# Designing a minibinder for an HD domain-containing protein

The target is an HD domain-containing protein from Alphaproteobacteria.

Target sequence: MSEPVINNFEHIVAAVKAFHEHEGSGHDWQHIRRVCATAGRLAREENADLDVVMLIALLHDVDDRKLTGDVNTEKTLPAARRIMTEAGIDAAVIETVLKGIGSIGFHKTLSGNVERSLEAKIVSDADQLDAIGAIGIARTFVYGAFKSRQMFDPDEIPMETFTKEQYAANNGSTVAHFFEKLLKLHTMMHTNAGRREGQTRHNMMVDYLDAFFREVDASEEWKLRLEKYRMPRDEPSYVFEDFSEARSMAI

Starting binder sequence: SKIEKARQAILDYAKKSGDDEEVIERAQAMVDEIVDDDNLFEILDIVIIDLNYKLVQYREEYGEGDKQGRIDLIEKHLDQAVDLIQ

All structures and binding outcomes here are computed predictions, not measurements.

## Helix 3 and the neighboring helix 2

Applied to the starting binder, Asp45 to Val with Asn52 to Thr is predicted to strongly disfavor binding. Originally, Asp45 forms a salt bridge with target Lys181 and rests against target Phe106, while Asn52 hydrogen-bonds to target Thr187 and contacts target Met188. The variant cannot be placed reliably on the target, so its contacts are unknown. Lost polar pairings or the poor helix propensity of two beta-branched residues could be responsible. The starting binder remains the incumbent, the best design so far.

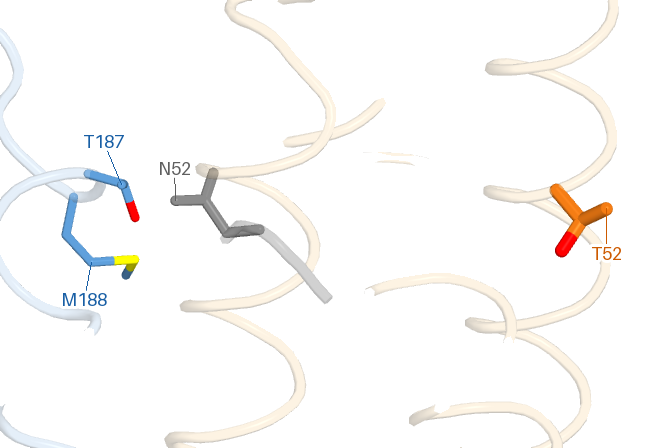
Asn52 to Thr near target Thr187 and Met188, with the variant overlaid on the earlier pose (old side chain gray, new orange, target residues blue). These views use one predicted model apiece and draw its polar contacts as dashes; the text counts only contacts that most of the models share.

With Arg26 to Gln and Phe41 to Glu, the binder is predicted to far outperform the incumbent. Arg26 has no stable partner, whereas Gln26 grazes target Thr109, Leu110 and Gly112. Phe41 lies against target His107, but Glu41 makes no lasting contact. The binder shifts: its Glu33 meets target Leu110 and its Glu42 pairs with target Arg149, although some helix 3 contacts disappear. The benefit may come from this repositioning, and neither mutation can be credited alone. Both are carried forward.

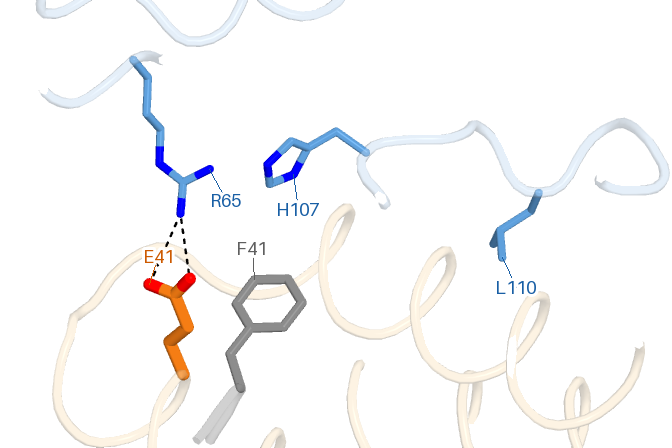
Phe41 to Glu, with target Arg65, His107 and Leu110.

The variant carrying Met30 to Val and Tyr53 to Gln is expected to engage the target less strongly than the incumbent. Position 30 loses a faint contact with target Leu110. Tyr53 spreads across target Lys184, Thr187 and Tyr229, of which Gln53 keeps only the lysine, and the binder adopts a different pose. A flexible amide probably cannot replace the ring's broad packing surface. Neither mutation is kept.

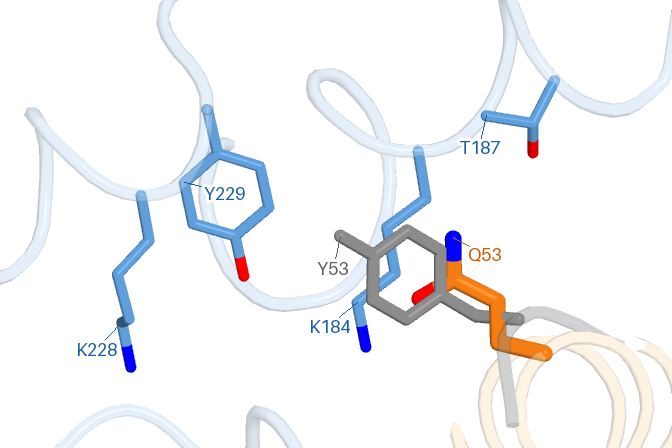
Tyr53 to Gln, with target Lys184, Thr187, Lys228 and Tyr229.

Applied to the incumbent, Glu25 to Leu with Gln28 to Glu is predicted to be binding-neutral. Position 25 trades a salt bridge with target Arg116 for nonpolar contact with target Val114. Position 28 leaves target Phe106 and only brushes target Arg116 and Met188. Contacts elsewhere are both gained and lost, so the effects may cancel. The incumbent stays.

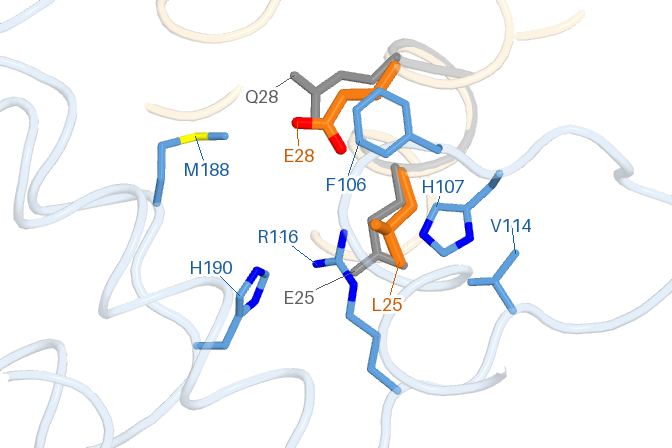
Glu25 to Leu and Gln28 to Glu, with target Phe106, Val114, Arg116 and Met188.

Given Asn52 to Ser and Ile85 to Met, the binder underperforms the incumbent in the prediction. Asn52 sits against target Met188, which the shorter serine scarcely reaches. Position 85 loses a marginal contact with target Tyr167. Reduced reach at position 52 is a plausible cause, though the pair does not isolate it. Both mutations are dropped.

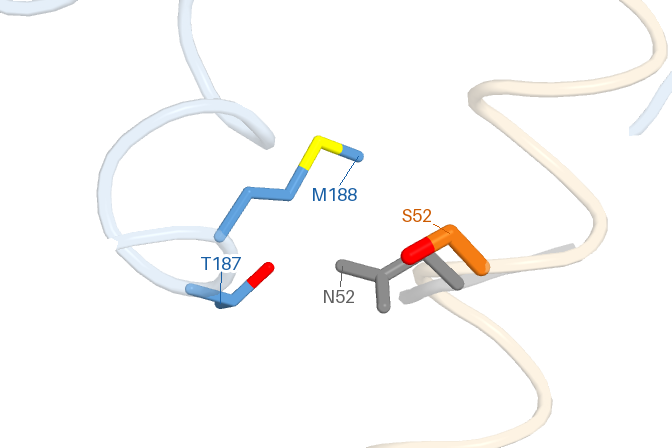
Asn52 to Ser, with target Thr187 and Met188.

The Ile43 to Met and Val47 to Ala variant is modelled as engaging the target about as strongly as the incumbent. Ile43 only skims target Phe162, while Met43 lies against both that ring and target Tyr167. Ala47 retains valine's contact with target Phe162. The longer methionine may compensate for the smaller alanine, but the incumbent is unchanged.

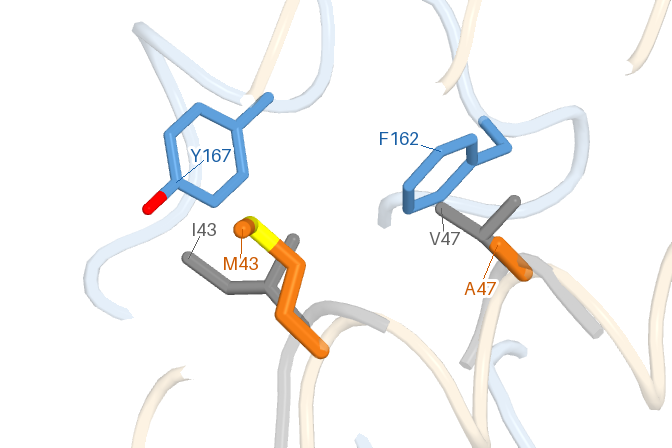
Ile43 to Met and Val47 to Ala, with target Phe162 and Tyr167.

## Around target Asn113, Arg116 and Thr187

Introducing Ile3 to Leu and Glu22 to Lys is predicted to favor binding. Position 3 has no persistent target contact with either side chain. Glu22 has none either, and Lys22 just reaches target Asn113. Farther away, binder Ile49 regains target Leu185 and binder Asn52 recovers its hydrogen bond to the backbone of target Thr187, while binder Lys54 leaves target Thr161. The mutated residues' own contacts explain little, suggesting an indirect effect. This variant becomes the incumbent.

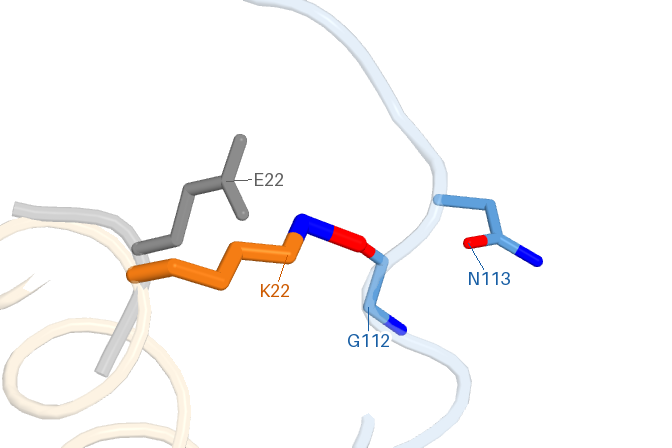
Glu22 to Lys, with target Gly112 and Asn113.

With Glu25 to Trp and Asn52 to Lys, the binder is predicted to fall far below the incumbent. Trp25 gives up the salt bridge to target Arg116 for glancing contact with that residue and target Ser103. Lys52 still meets target Met188 but loses asparagine's hydrogen bonds to target Thr187. The pose shifts, and binder Asp32, Glu33 and Ile49 lose contacts too. Added bulk seems a poor substitute for matched polar groups, and the variant is discarded.

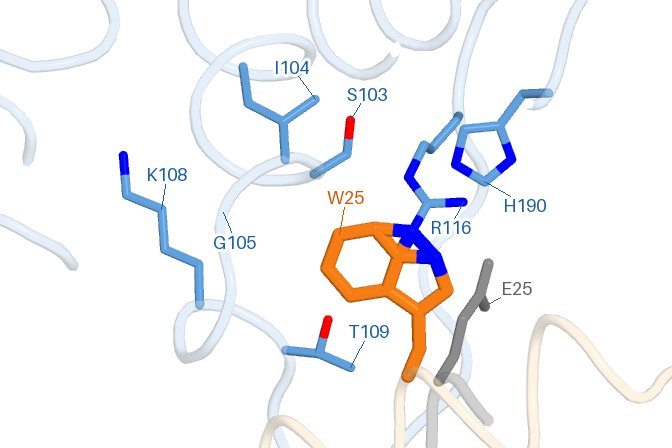
Glu25 to Trp, with nearby target residues including Ser103, Arg116 and His190.

The Lys22 to Thr and Tyr53 to Gln variant is expected to engage the target far less strongly than the incumbent. Thr22 loses the light touch on target Asn113. Gln53 again keeps target Lys184 while giving up target Thr187 and Tyr229. The binder moves, making some new contacts but pulling its Ile46 and Asp50 off target Phe162. Two setbacks sharing Gln53 suggest that the tyrosine matters, although neither tests it alone. The incumbent holds.

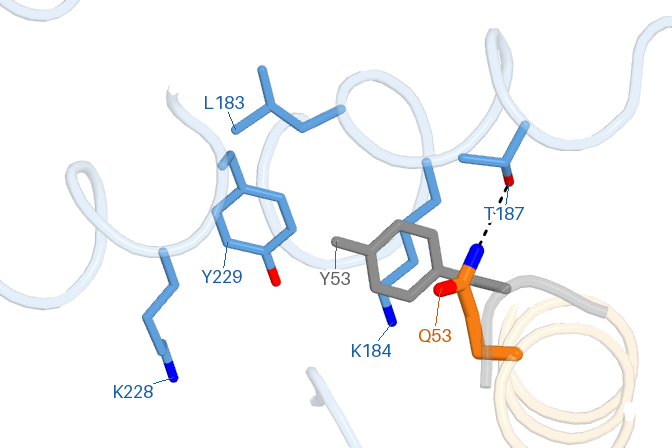
Tyr53 to Gln, with target Leu183, Lys184, Thr187, Lys228 and Tyr229.

## The target's Phe162 to Tyr167 stretch and the binder's scaffold

Applied together, Gln28 to His and Ile43 to Leu leave predicted binding about the same. Gln28 contacts target His107, and His28 contacts the adjacent target Phe106. Leu43 rests on target Tyr167, as Ile43 does in this incumbent. Binder Asp45 also gains a salt bridge with target Lys181, with no evident net benefit. The replacements appear to offer equivalent packing, and neither is adopted.

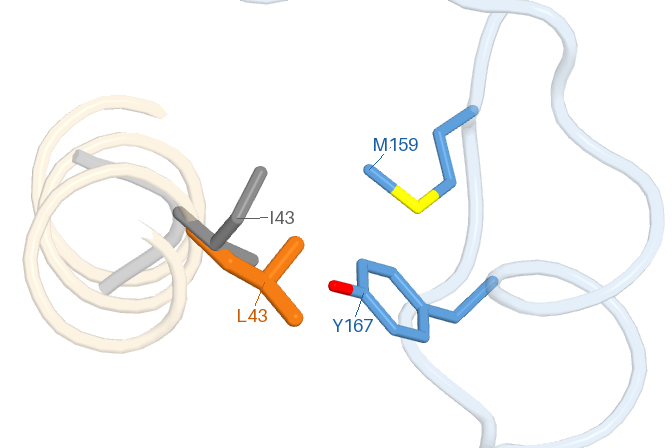
Ile43 to Leu, with target Met159 and Tyr167.

With Asp45 to Phe and Asp83 to Val, the binder is computed to perform like the incumbent. Position 45 has no consistent partner before or after, and position 83 stays at the fringe of target Lys164. Such limited involvement may explain why large chemical changes are tolerated. The incumbent is retained.

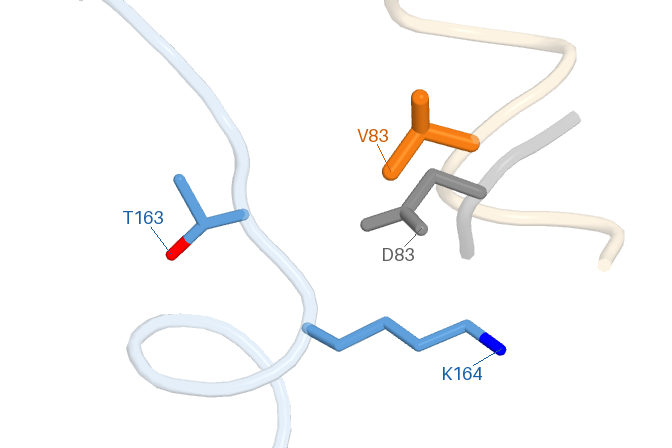
Asp83 to Val, with target Thr163 and Lys164.

The Lys16 to Glu and Ile74 to Val variant is predicted to engage the target much more weakly than the incumbent. Neither position holds a target contact in either design, so direct contacts do not explain this. Yet the pose shifts, separating binder Glu21, Glu25 and Asp32 from target His190, Arg116 and Phe106, respectively, as other contacts form. The charge reversal or the smaller side chain might disturb the binder's helical arrangement. Both mutations are rejected.

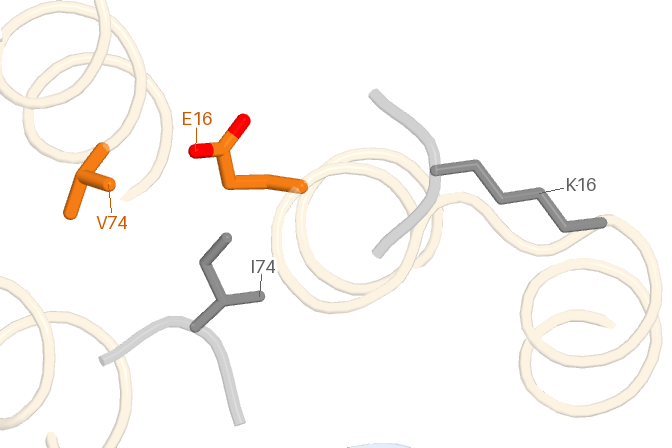
Lys16 to Glu and Ile74 to Val, with the old binder overlaid on the new pose and no target residue close enough to draw.

In the incumbent, Ile46 to Met with Val47 to Ile is modelled as binding-neutral. Met46 keeps isoleucine's contacts with target Phe162 and Glu180 but loses target Lys181. Ile47, like valine, lies against target Phe162. This patch seems to accept modest changes in hydrophobic shape. Neither mutation is carried forward.

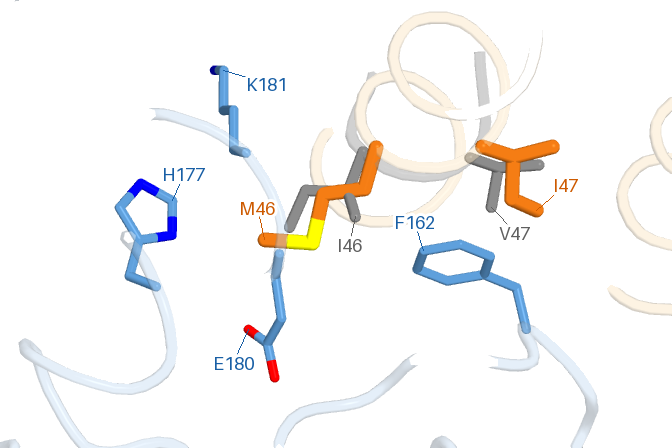
Ile46 to Met and Val47 to Ile, with target Phe162, His177, Glu180 and Lys181.

## Around target Tyr143 and Arg149

With Glu21 to Ser and Glu42 to Leu, the binder is expected to underperform the incumbent. Glu21 hydrogen-bonds to target His190, a contact the shorter serine loses. Glu42 hydrogen-bonds to target Tyr143 and forms a salt bridge with target Arg149. Leucine's side chain can do neither, and merely grazes target Arg149 and His177. Either loss could account for the decline, and both glutamates stay.

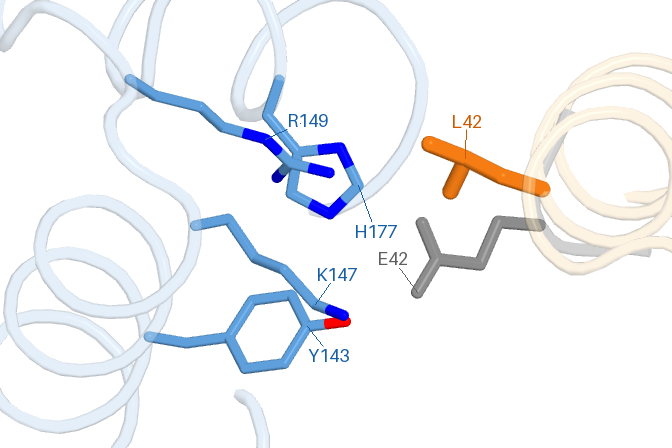
Glu42 to Leu, with target Tyr143, Lys147, Arg149 and His177.

The Glu42 to Met and Val47 to Phe variant is predicted to engage the target far less strongly than the incumbent. No dependable binding arrangement emerges, so only the old contacts offer clues. Methionine lacks the carboxylate that pairs with target Tyr143 and Arg149, and phenylalanine may crowd target Phe162 where valine fits. The variant is set aside.

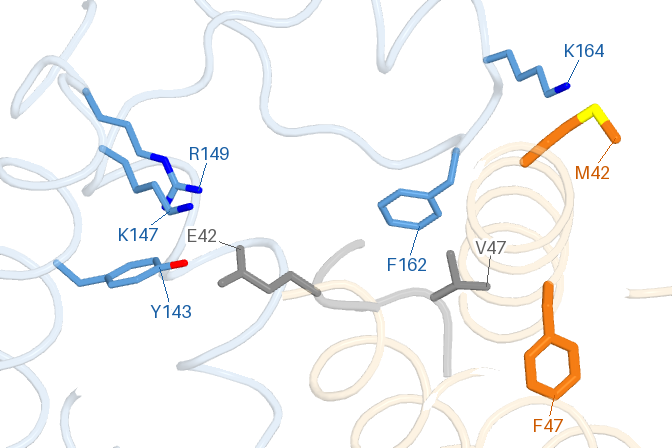
Glu42 to Met and Val47 to Phe overlaid on the earlier pose, with target Tyr143, Lys147, Arg149, Phe162 and Lys164.

## The whole interface

The best design carries Ile3 to Leu, Glu22 to Lys, Arg26 to Gln and Phe41 to Glu. Its predicted binding is far better than the starting binder's, and its interface is modelled with confidence.

Final binder sequence: SKLEKARQAILDYAKKSGDDEKVIEQAQAMVDEIVDDDNLEEILDIVIIDLNYKLVQYREEYGEGDKQGRIDLIEKHLDQAVDLIQ

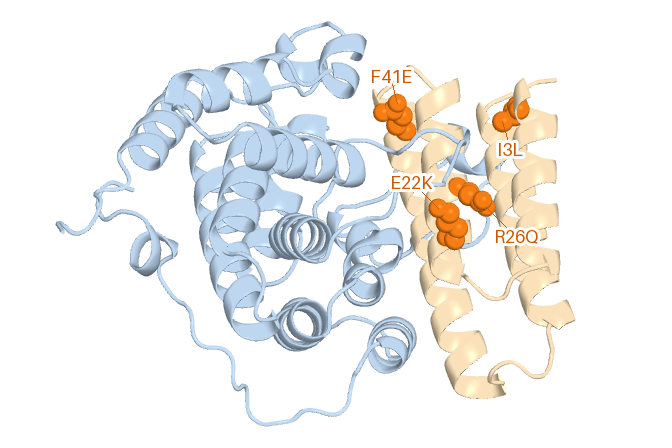
The final complex, with the target pale blue, the binder pale orange and the side chains that differ from the start as orange spheres.

The predictions favor a binder whose helix 3 combines hydrophobic packing with specific polar contacts. Binder positions 43, 46 and 47 cover target Phe162 and Tyr167 and accept several aliphatic side chains or, at 43 and 46, methionine. Binder Ile49, never varied, lies against target Lys181, Lys184, Leu185 and Met188. Preferences look narrower at binder positions 42, 52 and 53: glutamate for target Tyr143 and Arg149, asparagine for target Thr187, and tyrosine to span target Lys184, Thr187 and Tyr229.

Acidic residues line the rest of the modelled interface. Binder Asp36, Asp38 and, in this final pose, Glu41 pair with target Arg65. Binder Glu21 meets target His190, and binder Glu25 pairs with target Arg116, although a variant with Leu25 does about as well.

Because mutations come in pairs, these individual preferences remain inferences. The predictions argue against removing the charge at binder position 42, replacing Asn52 or Tyr53, or putting large aromatics at 25 or 47. They also advise caution at binder Lys16 and Ile74, where a joint change proves costly even though neither holds a contact with the target.